# Tuning a nanobody against the ribonuclease P protein

The target is the protein component of ribonuclease P from Clostridia: MRYGVLCENHLYNKVFSARKKAGGKTVVVYYLKDLKANKLRKANPMKEKINRMGISVSKKNGGAVKRNRAKRIIREAYRQIESERPLKKGNLIVILAREGIGGAKMQDVKRDLFRSFERLELFL

The starting binder is a 121-residue nanobody: QVQLVESGGALVQPGGSLRLSCAASGFISDDVIMRWYRQAPGKEREWVAYILAILGRTSYEDSVKGRFTISRDDARNTVYLQMNSLKPEDTAVYYCAKDPDGENYFDDLSWGQGTQVTVSS

Backbone model:
């Protein structure tokens, strides 16, 4: 795992306030520069910058089994992309599942994520 | 393409209240963020609030927290901004904005024409 888990509800709210986003049929990606990580790194330059990533899946995407499946395929798609092509560090990234994820395979999600990261210029 | 029309802007005294409306010409999915922005004369347009209905999330810029409330009426395809305890610095043109949706979900907001709010004694 090359990213931190985004846990704080107020940071999800903040990331959704950001204007920049991209997505497709299965997911939409929001991001914002992680100002706290940048401040901690300036105070301790030996610390490595990381991204923090969170996944949002509504109850409208189905019951717990379907929602957990959606989270699992999003995590796997994210991990595969990150391993194939490095991402810029020091960002908060939220991936929101869309209705289209219910019938999608991991490869469909990976395609949407990859295109979204390209559009947002999140790759190194 | 969904069109947005804002209304409800007026001249009010400090401490007053207004409710802005943003009527959409068609259906807006609840996984699409609806937003309010404002632009004071000679200033850049700034974010005020958003609502992401599918997650039940709302959020506000710090200077309006506790005074402004965003809400959404899906049956009427309308988004509201209730503005209370208005101050002279709230004077601006207020714009409703819609995130893109569908398979072409790439970064440009759709904007309304704006409605003028003036807070003056």
């Amino acid at each position: 795992m090359r990213y931190g888990v985004l846990c704080e509800n107020h940071l999800y709210n903040k990331v959704f306030s950001a204007r920049k986003k991209a997505g497709g049929k299965t997911v939409v990606v929001y991001y914002l520069k992680d100002l706290k990580a940048n401040k901690l790194r300036k105070a301790n330059p030996m610390k490595e910058k990381i991204n923090r990533m969170g996944i949002s899946v509504s109850k409208k995407n189905g019951g717990a089994v379907k929602r957990n499946r959606a989270k699992r395929i999003i995590r796997e798609a994210y991990r595969q992309i990150e391993s194939e092509r490095p991402l810029k560090k020091g960002n908060l990234i939220v991936i929101l599942a869309r209705e289209g994820i219910g019938g999608a395979k991991m490869q469909d999600v990976k395609r949407d994520l990859f295109r979204s990261f390209e559009r947002l210029e999140l790759f190194l | 393409q969904v069109q947005l029309v804002e209304s409800g802007g007026a001249l009010v005294q400090p401490g007053g209240s207004l409710r802005l409306s943003c009527a959409a010409s068609g259906f807006i999915s609840d996984d699409v963020i609806m937003r309010w922005y404002r632009q004071a004369p000679g200033k850049e347009r700034e974010w005020v609030a958003y609502i992401l209905a599918i997650l039940g999330r709302t959020s506000y810029e710090d200077s309006v927290k506790g005074r402004f409330t965003i809400s959404r009426d899906d049956a009427r395809n309308t988004v509201y901004l209730q503005m209370n305890s208005l101050k002279p610095e709230d004077t601006a043109v207020y714009y409703c904005a819609k995130d893109p949706d569908g398979e072409n979900y790439f970064d440009d907001l759709s904007w309304g024409q704006g409605t003028q709010v003036t807070v003056s004694s």

Both the structures and the binding effects described here come from computer modelling, not from measurement. Residues are numbered sequentially along each chain, not by an antibody scheme.

The site spans helices, strands and loops of the target. It includes a largely nonpolar patch formed by F16, Y30 and L96, polar residues such as N9, N13, S17 and S58, and many positive charges, among them R19, K21, K60, R98 and R119.

The nanobody's CDR2 loop gathers around target F16, CDR1 reaches from that patch to K60 and R98, and CDR3 lies along the strand carrying K21. Each mutant is compared with the baseline, meaning the best design so far. All mutations are in the binder.

## 1. Y50N

Does Y50N, in CDR2, reduce the binder's affinity for the target?

Result: Yes, it reduces the predicted affinity.

Y50 rests against target N13, F16 and S17 and hydrogen bonds to the backbone of N13. With asparagine there, the model cannot place the binder reliably. Asparagine can form hydrogen bonds but covers much less surface, so the missing ring is the likely cause. The starting design remains the baseline.

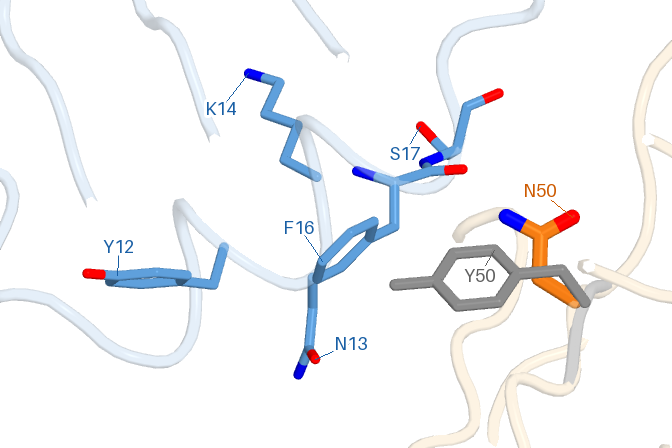
Y50N is laid onto the baseline pose, with the old side chain in gray, the new one in orange and target residues, including N13, F16 and S17, in blue. The close-ups each come from a single predicted structure, whose polar contacts are dashed; a bond that most other predictions lack is treated as absent in the text.

## 2. D30W

How is binding affected by D30W, in CDR1?

Result: Negatively, according to the prediction.

D30 forms a salt bridge with target K60. Tryptophan removes the negative charge and adds a bulky ring system, and either change could be responsible. The mutant's modelled position is too uncertain to tell them apart. D30 stays.

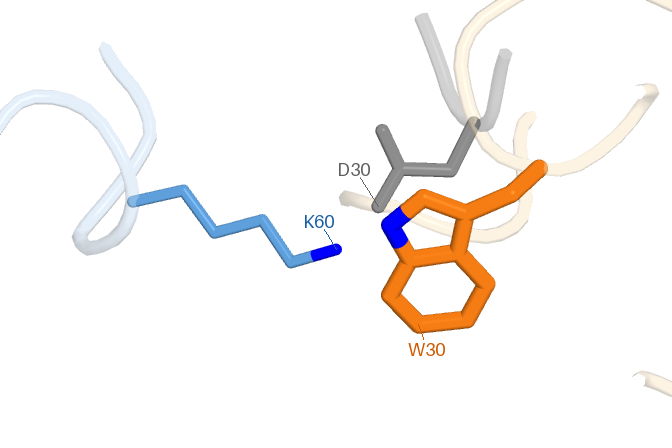
D30W is overlaid on the baseline pose beside target K60.

## 3. Y50F

How would you characterise the impact of Y50F, in CDR2, on the bound state?

Result: The modelled bound state is stabilised.

Phenylalanine gives up the hydrogen bond to the backbone of target N13 but keeps the packing against N13, F16 and S17. Taken with Y50N, this suggests that the ring is the useful part of the residue. A hydroxyl must shed water to enter an interface, and its hydrogen bond may not repay that cost here. Y50F joins the baseline.

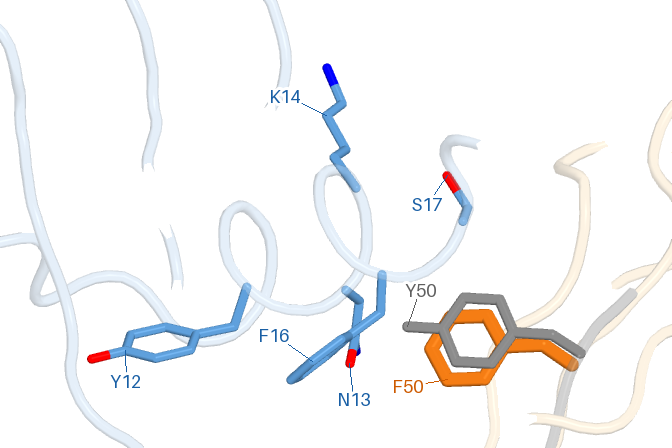
Y50F is shown with target N13, F16 and S17.

## 4. G102E

Does G102E, in CDR3, reduce binding to the target?

Result: No, predicted binding holds at about the same level.

In the current baseline, G102 only grazes target G24 and R98. Glutamate packs against both and forms a salt bridge with R98. Nearby, binder P100 gains a backbone hydrogen bond to target K21, and binder Y105 engages target R119. These additions bring no clear benefit, perhaps because desolvating and ordering a flexible, charged side chain offsets them. The baseline keeps G102.

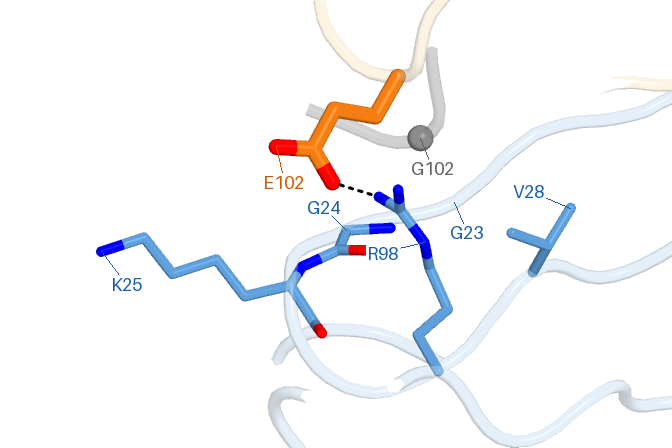
G102E is shown with target G24, K25 and R98.

## 5. Y105E

If Y105E were made in CDR3, would binding to the target suffer?

Result: Yes, binding is expected to suffer.

Y105 lies against target A22 and G23, whereas glutamate touches K21 and A22. Binder P100 gains a backbone hydrogen bond to K21, and binder F106 reaches target L120, without making up the loss. A flat ring probably covers this strand better than a carboxylate does, even on a positively charged target. Y105 is retained.

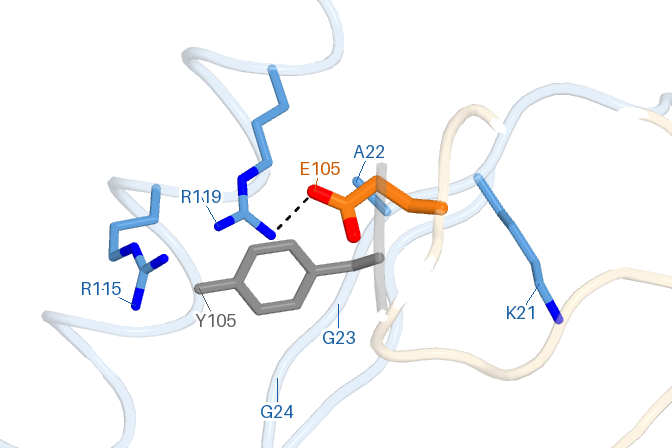
Y105E is shown along target K21, A22 and G23.

## 6. I33V

Suppose I33V were present in CDR1. Would the nanobody become a poorer binder?

Result: Yes, it is predicted to be a far poorer one.

I33 packs against target F16 and Y30. Valine is also nonpolar and branched, and only one carbon smaller, yet the model finds no dependable binding arrangement for this mutant. Isoleucine's extra reach may be needed to fill the space by those rings. The baseline keeps I33.

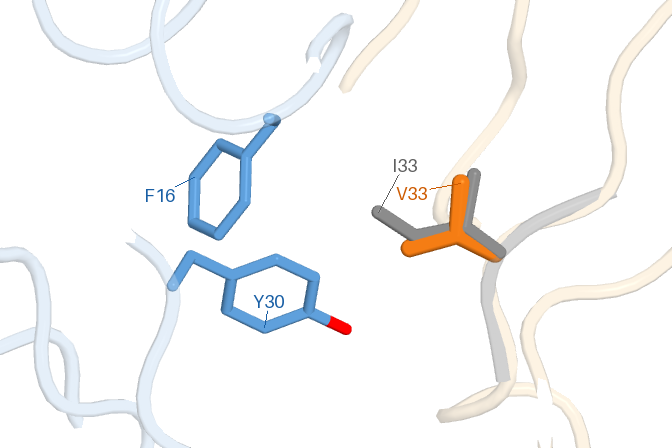
I33V is superimposed on the baseline pose near target F16 and Y30.

## 7. L52F

Does L52F, in CDR2, lower the binder's affinity for the target?

Result: Yes, it lowers the computed affinity sharply.

L52 sits against target F16 and L96. Phenylalanine preserves the nonpolar character, but the binder's placement becomes uncertain. A plausible reading is that the space suits a branched leucine and cannot accommodate a larger, rigid ring. L52 stays.

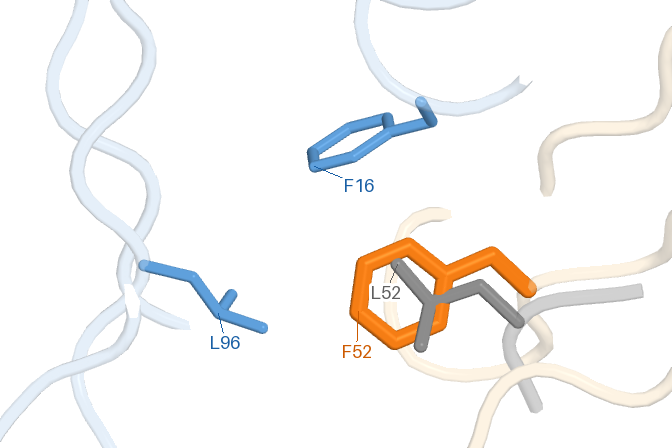
L52F is shown with target F16 and L96.

## 8. R57G

How does R57G, in CDR2, affect binding?

Result: Very negatively, in the model.

R57 hydrogen bonds to target N9 and N13 and leans on Y12 and F16. Arginine suits this helix because it combines a polar tip with a long chain that can lie against rings. Glycine offers neither and may also loosen the loop, which could explain why no convincing complex emerges. R57 is retained.

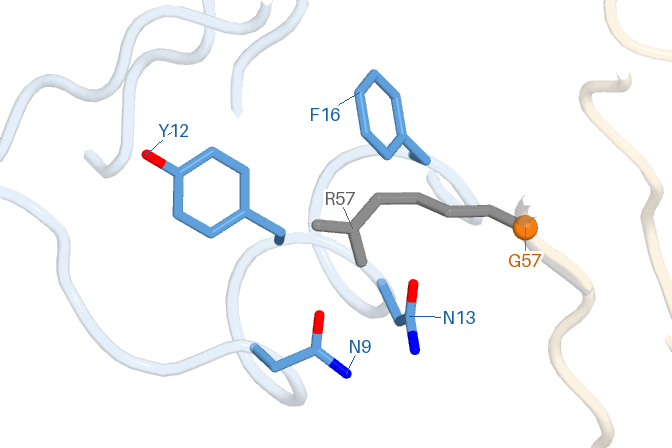
R57G is laid onto the baseline pose with target N9, Y12, N13 and F16.

## 9. F106L

What impact does F106L, in CDR3, have on the bound state?

Result: Its predicted stability is essentially unaltered.

F106 contacts target R119 through packing and a backbone hydrogen bond. Leucine settles against target L120 instead, while binder P100 gains a backbone hydrogen bond to target K21. The loop appears to trade one set of contacts for another of similar value. The mutation is not carried forward.

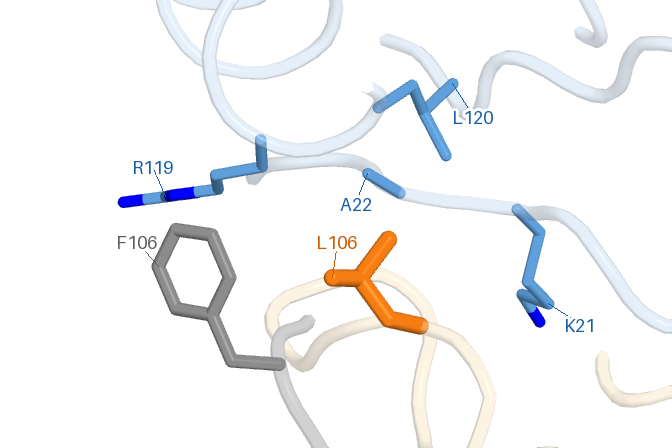
F106L is shown near target R119 and L120, with the old binder laid onto the new pose.

## 10. R35L

Does R35L, in CDR1, reduce binding to the target?

Result: No, computed binding stays about the same.

R35 hydrogen bonds to the backbone of target F16, S17 and A18, but sits close to the like charge of K21. Leucine merely brushes target R19. Binder D99 shifts its packing from K21 to R19 and forms a salt bridge there, and binder P100 gains a backbone hydrogen bond to K21. Meanwhile, binder W47 and L52 lose touch with target S17 and L96, respectively.

Relief from charge repulsion, together with the new contacts, may balance the losses. The baseline keeps R35.

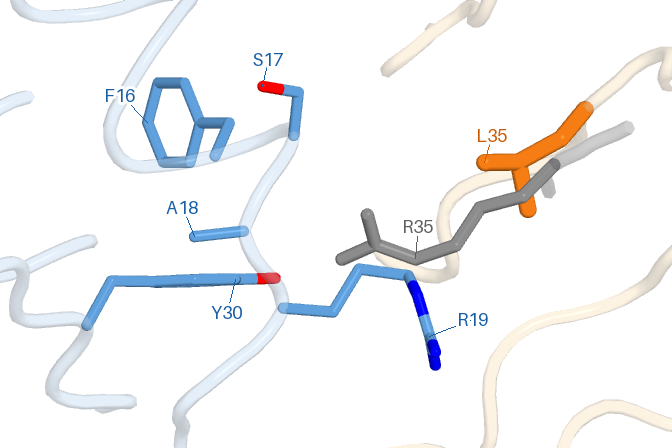
R35L is shown with target F16, S17, A18 and R19.

## 11. Y105N

If Y105N were made in CDR3, would binding suffer?

Result: Yes, predicted binding would suffer badly.

The tyrosine ring covers target A22 and G23, and with asparagine the model no longer settles on a trustworthy pose. As with glutamate, a smaller polar side chain seems a poor substitute for that broad surface. Y105 stays.

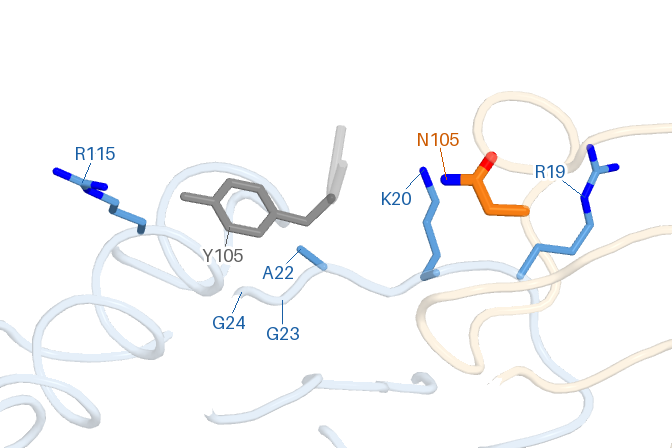
Y105N is overlaid on the baseline pose near target A22, G23 and G24.

## 12. D31Y

Suppose D31Y were present in CDR1. Would the nanobody become a poorer binder?

Result: No, it is predicted to be a far better one.

D31 forms a salt bridge with target R98. Tyrosine gives that up, but packs against R98 and E99 and hydrogen bonds to target N61 and the backbone of E99. Long charged side chains also offer surface to pack on, and a ring with a polar tip apparently uses this area better than a short acid does. D31Y joins Y50F in the baseline.

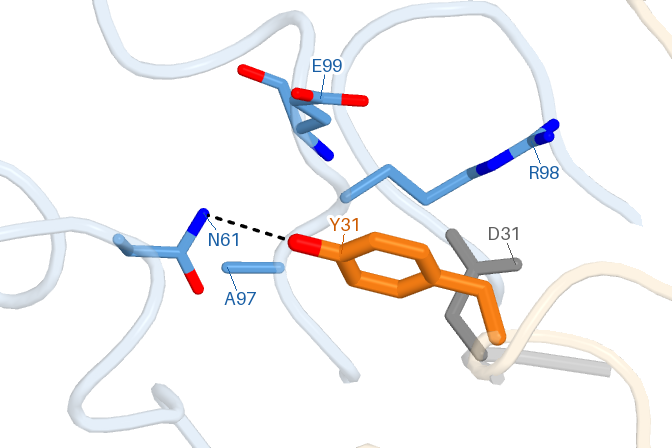
D31Y is shown with target N61, R98 and E99.

## 13. R57W

Does R57W, in CDR2, reduce the binder's affinity?

Result: Yes, it greatly reduces the modelled affinity.

In this baseline, R57 hydrogen bonds to target N9 and N13 and rests on F16. Tryptophan touches N9, Y12, N13 and F16 and keeps a hydrogen bond to N13, but loses the one to N9. Elsewhere, binder R35 loses its bond to the backbone of target A18, and binder Y105 stops packing against target A22 and G23.

Since glycine also fares badly, the position probably depends on arginine's particular mix of reach, flexibility and hydrogen bonding. R57 is retained.

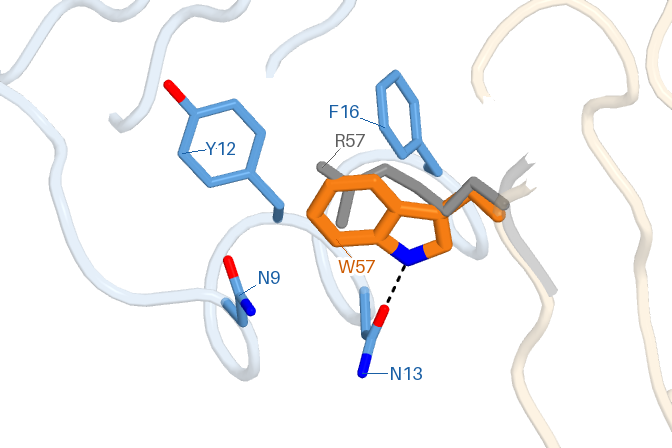
R57W is shown with target N9, Y12, N13 and F16.

## 14. Y31H

How is binding affected by Y31H, in CDR1?

Result: Negatively, the model predicts.

Histidine still lies against target R98 and E99, but lacks tyrosine's hydrogen bonds to N61 and the E99 backbone. Like the original aspartate, it is probably too short to make them. A ring alone therefore seems to supply only part of what this position needs. Y31 stays.

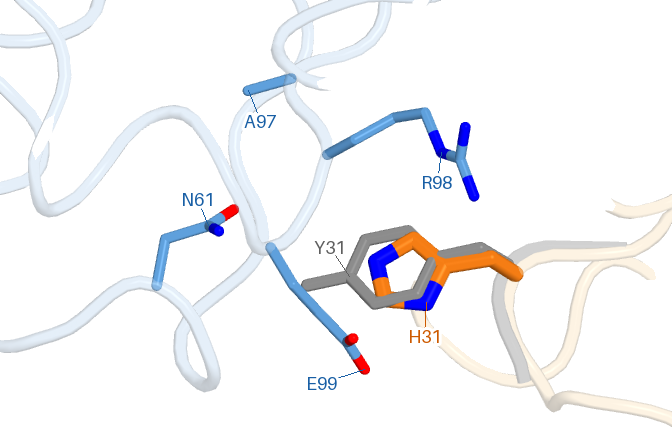
Y31H is shown with target N61, R98 and E99.

## 15. Y105R

How would you characterise the impact of Y105R, in CDR3, on the bound state?

Result: The computed bound state is strongly destabilised.

Y105 now packs against target K21, A22, G23 and V28, and its backbone hydrogen bonds to that of G23. The arginine mutant cannot be positioned with any certainty. Loss of the aromatic ring is common to the glutamate, asparagine and arginine mutants, and here repulsion from the target's positive charges may add to it. The baseline keeps Y105.

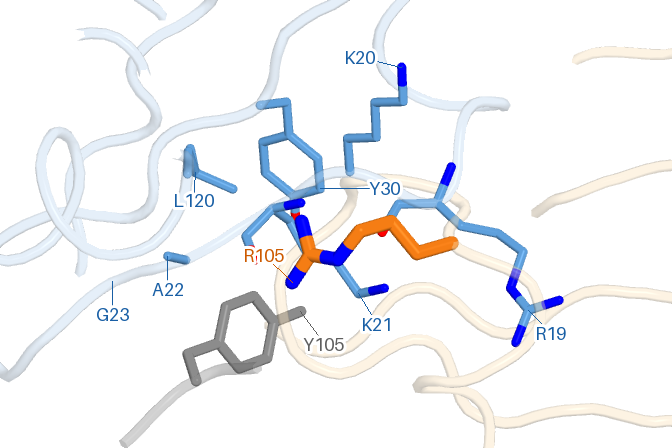
Y105R is superimposed on the baseline pose near target K21, A22 and G23.

## 16. I54A

Does I54A, in CDR2, reduce binding to the target?

Result: No, it increases predicted binding.

I54 presses against target S58 and K60. Alanine loses that packing but keeps the backbone hydrogen bond to S58. Binder D30 now packs against K60, and binder Y31 against target S58 and N61, which suggests that the smaller residue lets CDR1 sit closer.

That apparently outweighs losing binder R35's hydrogen bond to the target A18 backbone and binder E103's packing and salt bridge with target K25. I54A joins the baseline.

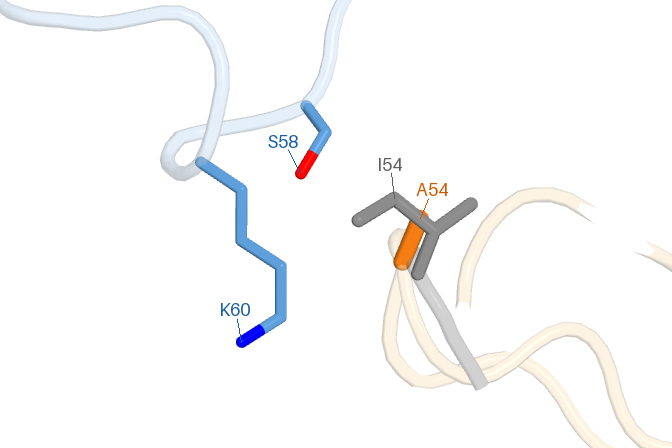
I54A is shown with target S58 and K60.

## 17. L55Y

If L55Y were made in CDR2, would binding to the target suffer?

Result: Yes, it is expected to suffer severely.

L55 nestles against target F16, S56, S58 and L96. Tyrosine loses F16, although it adds contact with V57 and hydrogen bonds to the backbone of S56 and A97. Binder Y31 loses touch with S58, while binder Y105 gains packing against target K21 and R98 but loses its backbone bond to G23.

The longer side chain may disturb the wider fit, and its hydrogen bonds seem a poor trade for contact with F16. L55 stays.

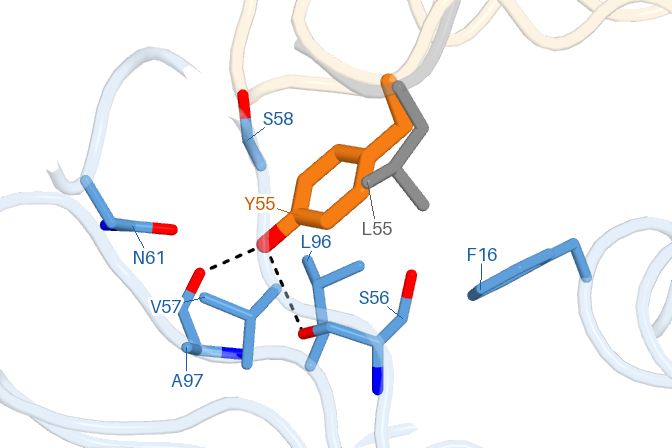
L55Y is shown with target F16, S56, S58, L96 and A97.

## What this target wants from a binder

The best design carries D31Y, Y50F and I54A and is predicted to bind far better than the starting nanobody.

Its sequence is: QVQLVESGGALVQPGGSLRLSCAASGFISDYVIMRWYRQAPGKEREWVAFILAALGRTSYEDSVKGRFTISRDDARNTVYLQMNSLKPEDTAVYYCAKDPDGENYFDDLSWGQGTQVTVSS

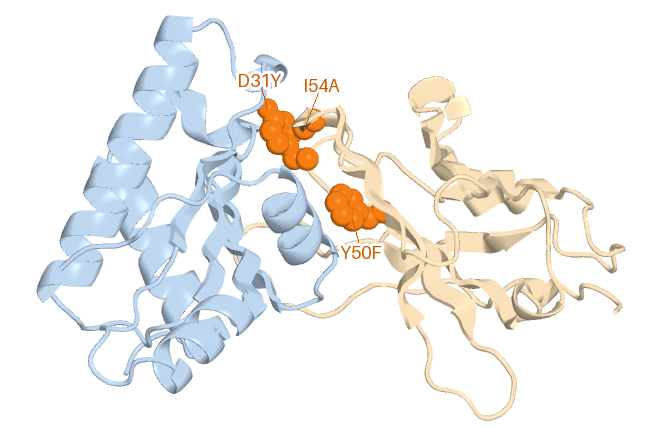
The final complex shows the target in pale blue and the binder in pale orange, with the side chains changed by D31Y, Y50F and I54A as orange spheres.

The predictions favor a closely fitted nonpolar cluster around target F16, made of binder I33, F50, L52 and L55. Size and shape appear to matter as much as hydrophobicity. Avoid shortening I33 or putting rings in place of the leucines, and at position 50 keep the ring without its hydroxyl.

Around that cluster, they favor arginine at binder position 57 to bond with target N9 and N13, and tyrosine at 105 to cover the strand around target G23. Position 31 does best with tyrosine, which lies on target R98 and E99 and reaches N61. Aspartate at 30 pairs with target K60, while a small alanine at 54 keeps its backbone bond and seems to leave room for CDR1. Avoid added bulk at 30, glycine or tryptophan at 57, and charged or small polar residues at 105.

Binder positions 35, 102 and 106 tolerate the mutations tried, with no clear predicted gain. Despite the target's many positive charges, adding acidic residues does not help in these mutants, and extra contacts are no guarantee of improvement. The predictions favor side chains that fit their own space and let their neighbours stay seated.